# Reading the interface between a minibinder and a bacterial acid phosphatase

Our starting design is a 63-residue minibinder, an opening loop and two helices, set against a bacterial acid phosphatase.

The target: MKRGKQAYNDARVEGDGVPRAFSEAFGYTISAQTTPEIFKLVTKLREDAGDLATRSAKQTYMRIRPFAYFKESTCRPEDEASLSTNGSYPSGHTSIGWATALVLAEVNPARQSEIIKRGYEMGQSRVICGYHWQSDVDAARVVASTVVATLHSNNEFNAQLAKAKAEFQRLNRRK

The starting binder: FFIKGMSKKERKKFYERTYKILESILKMVKESDDDDGDDKKHFIKYIEAVLEYIKKKIKELSQ

Folding the sequences together gives this model.
């Protein structure tokens, strides 16, 4: 089943997993080699989106995770012990995926619907795999959207976004 | 991190702007007459925790 396999694979977004997850939707392979500026934008954004969304709530607001509540396995059993000792809120993977989708839709607007759908599905993979409640995922999207909006006031972010857009224009002209 | 690459002044401004947006969203959610279920309560508590985190970051950057 395609959606079930995608949810399983989305649980493994270490390293270049986020660029890989978006390449089909984006329409070009996103990598350090072929799209260095787009790759740099996404990888730098990953840390900003994940940090703010997760650290405050996990330290002060505790909600039992679905897999622990229902006593069921997740998509990555090796992670369950460490995850069962912290709160469900919010979903860092959701924040990363959603922020990435929003920004990649700015880089390639012609594919914005596919890109946004892929980012939404990345958040839903957390629910399917039992890591997060749907409300965890919904809240993470609000925070990620706020982070992306506020980053547009930053000169370094805007410069990197502009480089990514220029890189995309060069790729798209060759097509 | 774009945030960690900011100057101290720019990072404080980033957090202040983020705080204002999330505070406005929280106010609208609290004033809404729609669903009072568990999802709304968890959302409010989550955003309150994020606001407290941001407030601490702003205070640290004001030294």
């Amino acid at each position: 089943m395609k959606r079930g396999k995608q949810a399983y694979n989305d649980a493994r977004v270490e390293g270049d997993g986020v660029p890989r997850a978006f390449s089909e939707a984006f329409g070009y392979t996103i990598s350090a080699q072929t799209t260095p500026e787009i790759f740099k934008l996404v990888t730098k954004l990953r840390e900003d989106a994940g940090d703010l969304a997760t650290r405050s709530a996990k330290q002060t607001y505790m909600r039992i995770r679905p897999f622990a509540y229902f006593k069921e396995s997740t998509c990555r059993p090796e992670d369950e012990a460490s995850l069962s000792t912290n709160g469900s809120y919010p979903s860092g993977h959701t924040s990363i995926g959603w922020a990435t989708a929003l920004v990649l839709a700015e880089v390639n607007p012609a594919r914005q619907s596919e890109i946004i759908k892929r980012g939404y599905e990345m958040g839903q993979s957390r629910v399917i795999c039992g890591y997060h409640w749907q409300s965890d995922v919904d809240a993470a999207r609000v925070v990620a959207s706020t982070v992306v909006a506020t980053l547009h006031s930053n000169n370094e972010f805007n410069a990197q976004l502009a480089k990514a857009k220029a890189e995309f224009q060069r790729l798209n002209r060759r097509k | 991190f774009f945030i960690k690459g900011m100057s101290k002044k720019e990072r404080k401004k980033f957090y202040e702007r983020t705080y204002k947006i999330l505070e406005s969203i929280l106010k609208m959610v609290k004033e809404s007459d729609d669903d009072d279920g568990d999802d709304k309560k968890h959302f409010i508590k989550y955003i309150e925790a994020v606001l407290e985190y941001i407030k601490k970051k702003i205070k640290e950057l004001s030294q």

The binder's loop lies against target residues L41 to D48. Its first helix runs along the target's V142 to S153, and its second reaches across L52, Y61 and Y89. Every structure and outcome here is computed, and none comes from an assay.

We compare each mutant with the template, the best binder so far, which changes only when a mutant beats it.

## 1. F2S

We begin in the binder's loop, where F2 packs against the target's L41, K44, L45, D48, E156, F157 and Q160. What F2S is predicted to do to binding is weaken it greatly. No reliable pose emerges, probably because serine is too small and polar to fill this pocket.

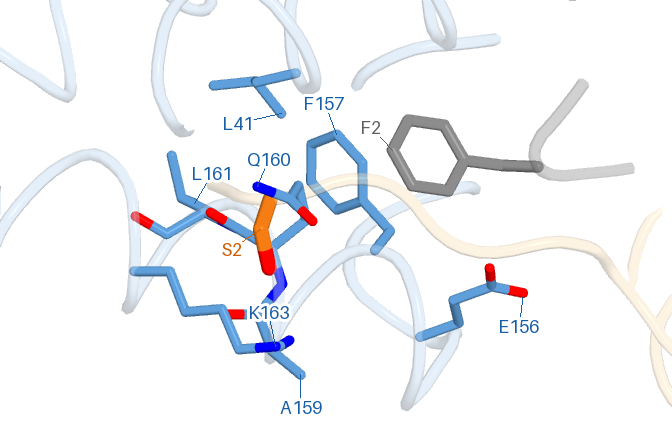
F2S overlaid on the template's pose near target L41, F157 and Q160, with the old side chain gray, the new orange and target residues blue. Throughout, dashed lines are the polar contacts of just the one model drawn; a bond that most other predictions lack is treated as absent in the text.

## 2. H42M

In the second helix, H42 touches the target's Y61 and R63 and hydrogen-bonds to Y61. With methionine, predicted binding is about as tight as the template's. Both packing contacts survive, so the lost hydrogen bond seems dispensable.

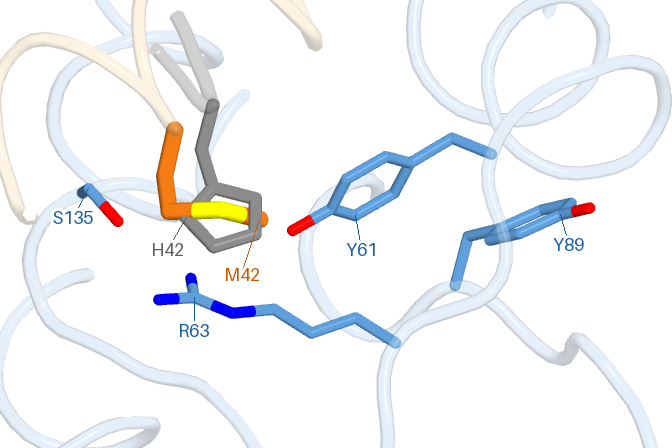
H42M beside target Y61, R63, Y89 and S135.

## 3. L22H

L22, in the first helix, rests on the target's T146. For L22H, predicted binding deteriorates sharply. The binder has no dependable placement, suggesting that a polar ring suits this spot poorly.

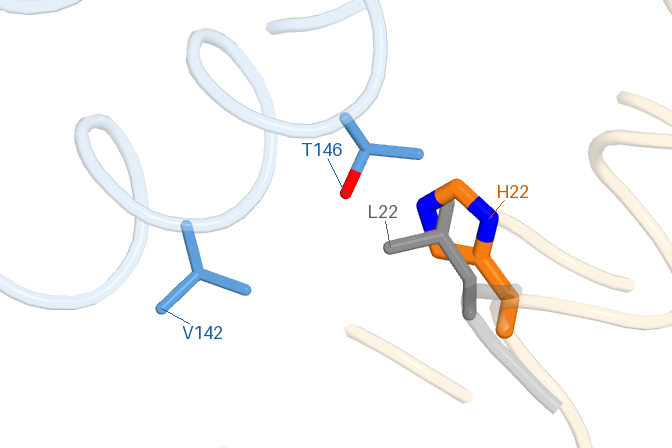
L22H overlaid on the template's pose near target V142 and T146.

## 4. I47V

The binder's I47 only grazes the target's V143. Following I47V, computed binding is essentially unaltered. Valine makes no lasting target contact, but there was apparently little to lose.

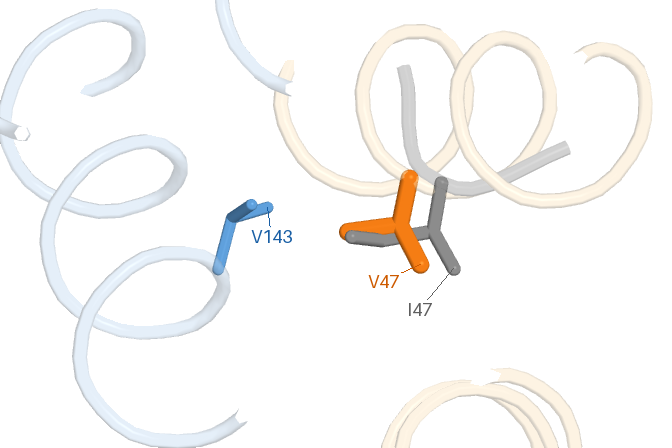
I47V beside target V143.

## 5. F2K

Back to F2, in its pocket by the target's L41, L45 and F157. In the F2K mutant, predicted recognition is far poorer. The pose is uncertain; lysine has length, but its charged, flexible chain presumably cannot replace a hydrophobic ring.

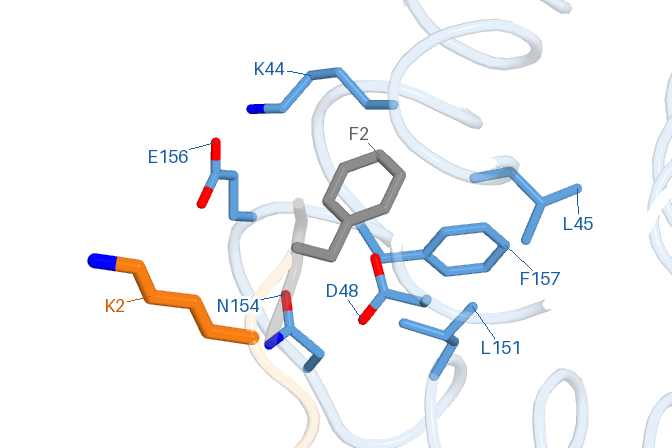
F2K near target K44, L45, D48 and F157.

## 6. F14N

The binder's F14 covers the target's T150 and L151. F14N is predicted to weaken binding severely. With no trustworthy pose, we can only infer that a small amide fails to cover this nonpolar patch.

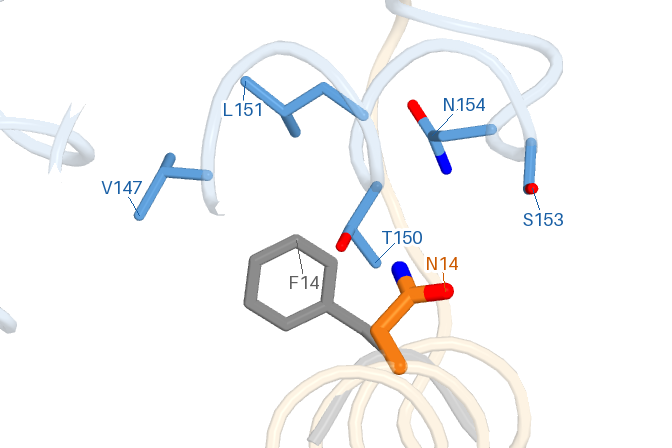
F14N overlaid on the template's pose near target V147, T150 and L151.

## 7. I54V

I54, in the second helix, leans on the target's L52. The valine mutant is expected to bind much like the template. It scarcely reaches L52, which suggests this contact contributes little.

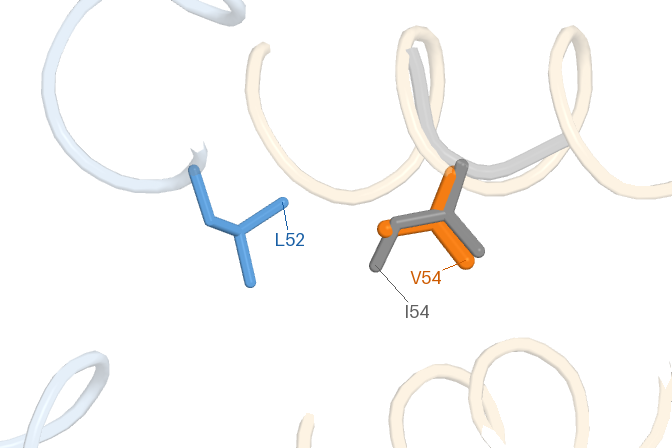
I54V beside target L52.

## 8. L22N

Now asparagine replaces the leucine resting on the target's T146. Relative to the template, modelled binding falls steeply. No convincing pose appears. Asparagine is close to leucine in size, so polarity is the likelier problem.

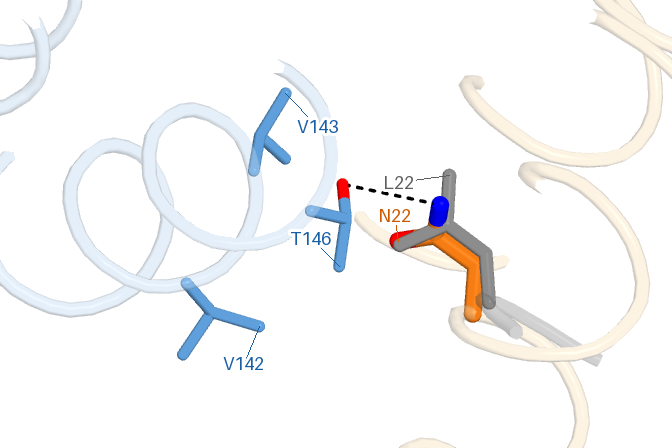
L22N near target V142, V143 and T146.

## 9. L22S

Serine takes the place of that same leucine against the target's T146. Following L22S, predicted binding is greatly reduced. The placement is again unresolved, plausibly because serine supplies too little nonpolar surface.

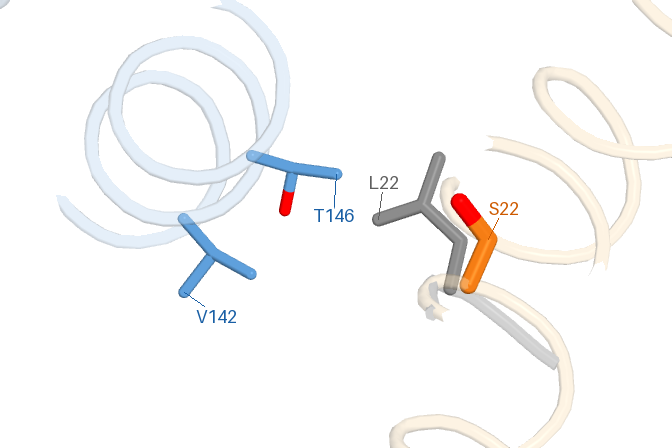
L22S overlaid on the template's pose near target V142 and T146.

## 10. F2H

Histidine puts a different ring where F2 meets the target's L41, L45 and F157. In this mutant, computed recognition is much poorer, and no firm pose is found. Taken with serine and lysine, this suggests the pocket needs hydrophobic bulk, which a smaller, polar ring cannot provide.

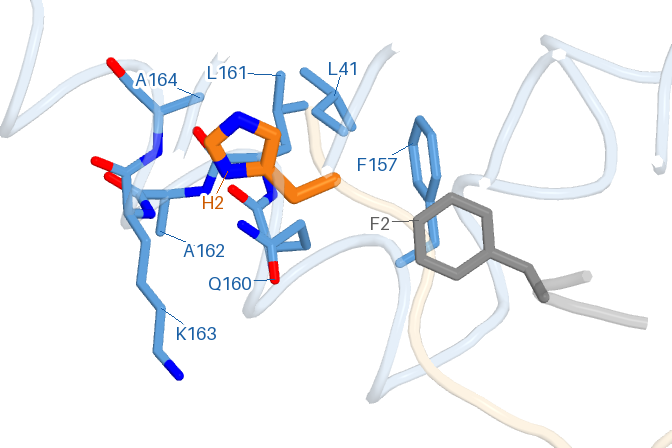
F2H overlaid on the template's pose near target L41, F157 and Q160.

## 11. L22F

Here L22, on the target's T146, becomes phenylalanine. The predicted effect is plainly weaker binding, though less drastically so than with the polar replacements. The ring touches the target's V142, V143 and T146, while binder T18 loses its hydrogen bond to target T150. Hydrophobicity may preserve the pose while the extra bulk disturbs the fit.

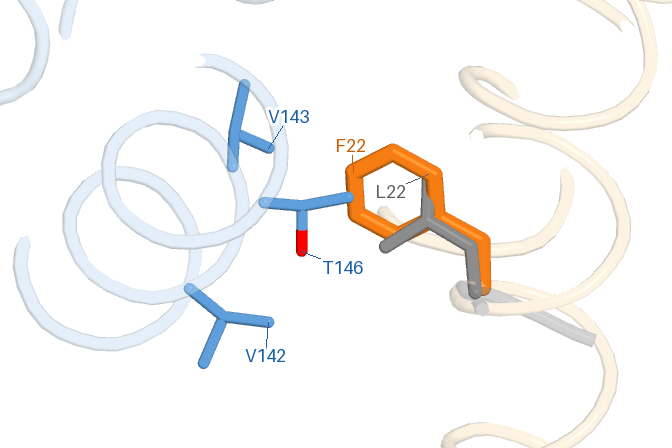
L22F beside target V142, V143 and T146.

## 12. I54T

Threonine replaces I54, the binder residue leaning on the target's L52. This mutant is predicted to bind about as tightly as the template. Contact with L52 becomes marginal, and the position seems able to accommodate a hydroxyl.

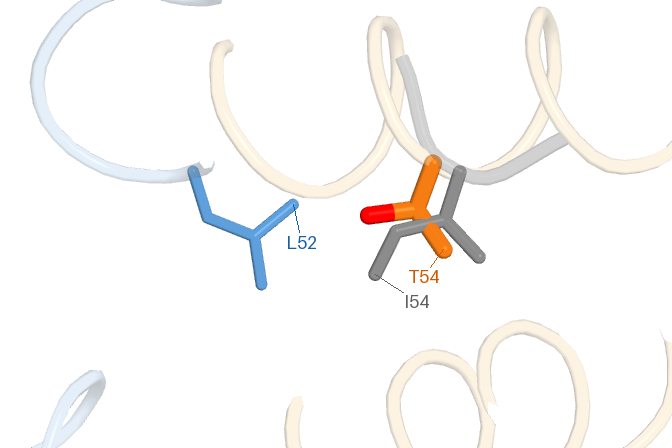
I54T beside target L52.

## 13. I54L

Leucine rearranges the branching of that same side chain against the target's L52. Modelled binding persists roughly unchanged. Leucine only brushes L52, reinforcing the idea that little depends on this contact.

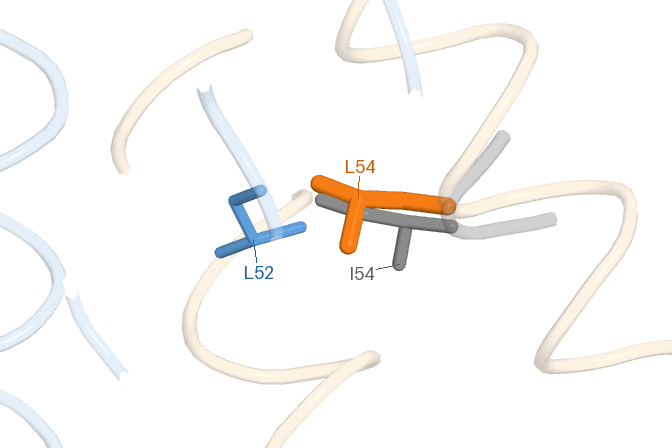
I54L beside target L52.

## 14. I25L

In the first helix, I25 packs against the target's V142. Following I25L, expected binding is drastically reduced, with no credible pose. Size and hydrophobicity are preserved, so exact shape may matter, but the contacts do not explain so large a loss.

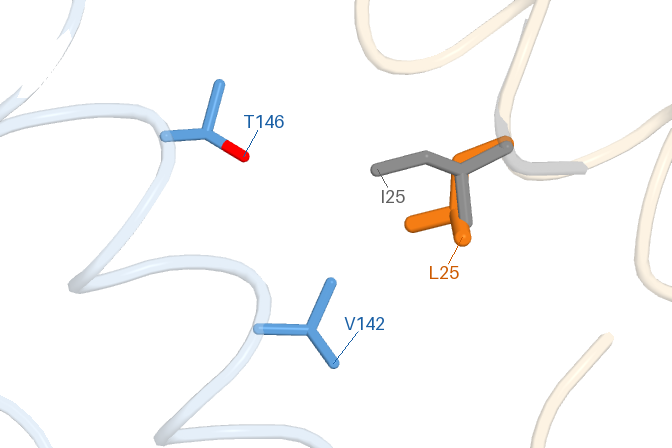
I25L overlaid on the template's pose near target V142 and T146.

## 15. I3F

The binder's I3 touches the target's D48 and hydrogen-bonds to it through the backbone. In I3F, predicted recognition is intact, about level with the template. The packing goes but that bond remains, probably because it needs no particular side chain. Elsewhere, binder F1 gains a backbone hydrogen bond with target K44, and binder D39 leaves target S135. Our template is still the starting design.

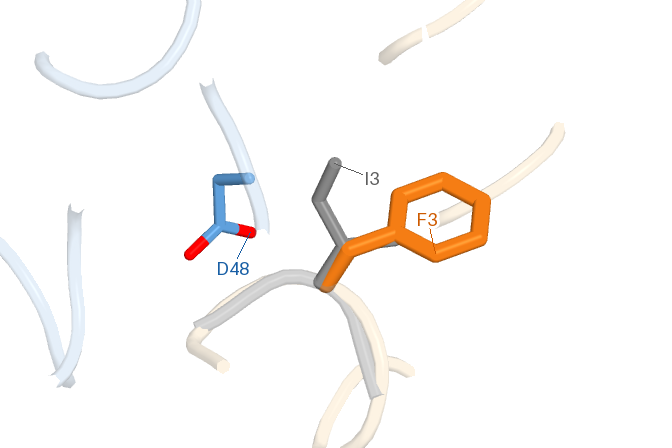
I3F beside target D48.

## 16. Y53E

Y53, in the second helix, lies against the target's L52, R55 and S56. Y53E is predicted to strengthen binding, and it becomes the template. Glutamate touches the target's T54 and hydrogen-bonds to T54 and S56, so a carboxylate may suit these hydroxyl-bearing residues better than a bulky ring.

Other contacts shift too. Binder Y15 hydrogen-bonds to target D51, and binder L22 and Y46 reach target V143 and A140, respectively. Binder T18 loses its bond to target T150, so that loss alone is unlikely to explain L22F.

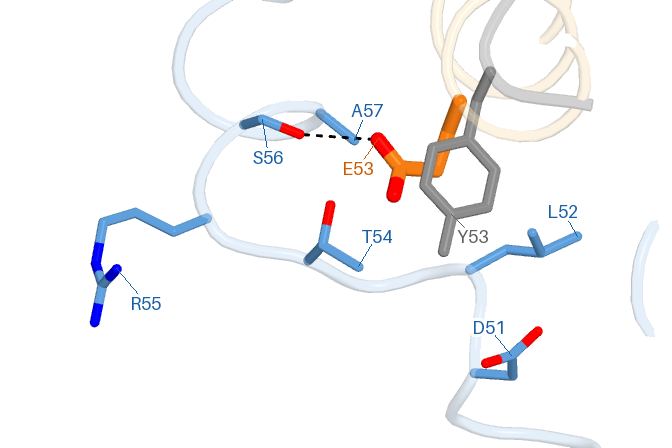
Y53E near target L52, T54, R55 and S56.

## 17. F1S

On the new template, F1 lies against the target's acidic E47, D48 and D51. The serine mutant is predicted to bind more tightly, so we carry Y53E/F1S forward. Serine still touches E47 and now hydrogen-bonds to D48; a small donor probably suits these carboxylates better than a hydrophobic ring. Binder K4 also gains a salt bridge with target E47, and binder T18 packs against target T146.

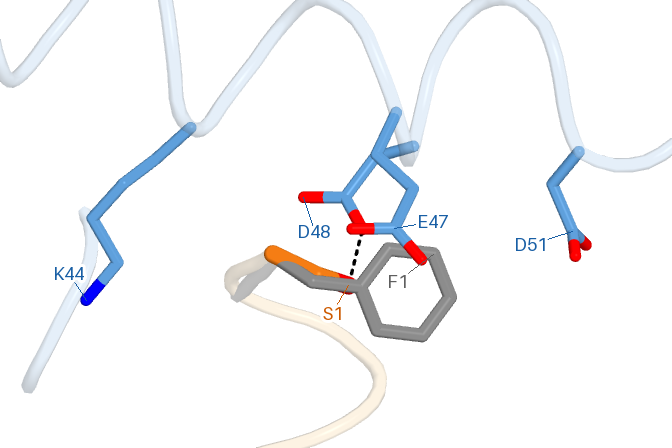
F1S near target K44, E47, D48 and D51.

## 18. Y46L

In this template, Y46 sits among the target's Y61, Y89, P90, S135, D136 and A139, hydrogen-bonding to D136. With Y46L, predicted binding improves, and we keep the mutation. Leucine retains all those packing partners without the hydrogen bond, perhaps because a compact side chain fits more easily.

Meanwhile, binder S1 gains a backbone hydrogen bond to target E47, and binder E53 touches target L52. The salt bridge from binder K4 and the bond from E53 to target S56 disappear, so neither seems essential.

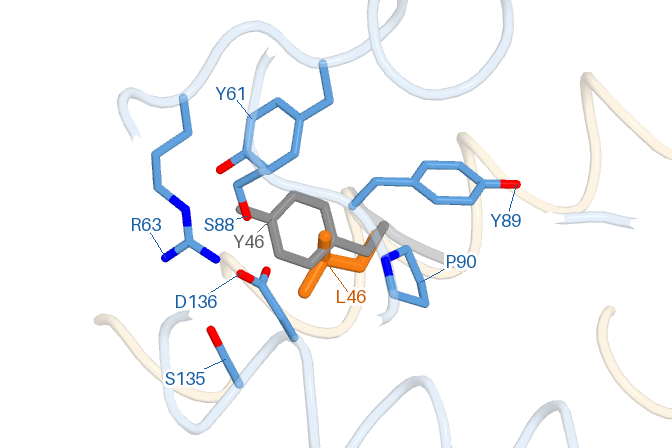
Y46L near target Y61, Y89, P90 and D136.

## What this target wants

The best design is F1S/Y46L/Y53E, with a confidently modelled interface and far better predicted binding than the start.

Its sequence: SFIKGMSKKERKKFYERTYKILESILKMVKESDDDDGDDKKHFIKLIEAVLEEIKKKIKELSQ

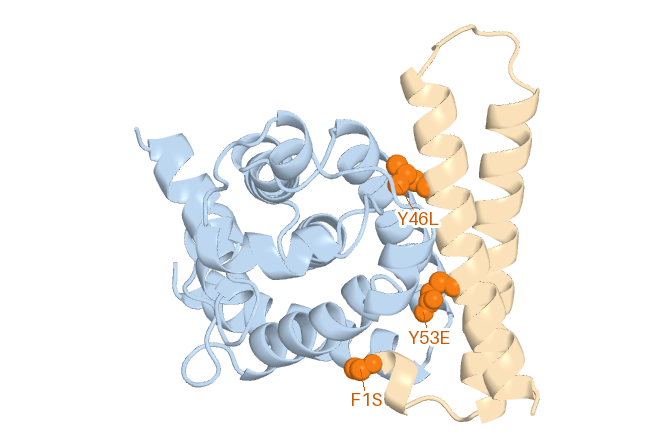
The final complex, with the target pale blue, the binder pale orange and the mutated side chains as orange spheres.

The predictions favor keeping the binder's hydrophobic anchors: F2 in the pocket by target L41, L45 and F157, F14 over target T150 and L151, and L22 and I25 along target V142 to T146. They argue against polar replacements at 2, 14 and 22, and even against phenylalanine at 22 or leucine at 25.

Around those anchors, they favor three alternatives to aromatic rings: a small hydrogen-bond donor at binder position 1 beside target E47 and D48, a compact hydrophobe at 46 against target Y89 and P90, and a carboxylate at 53 beside target T54. Binder positions 3, 42, 47 and 54 tolerate the substitutions tried, without a clear gain. Above all, the predictions favor matching each side chain to the shape and polarity of the patch it faces.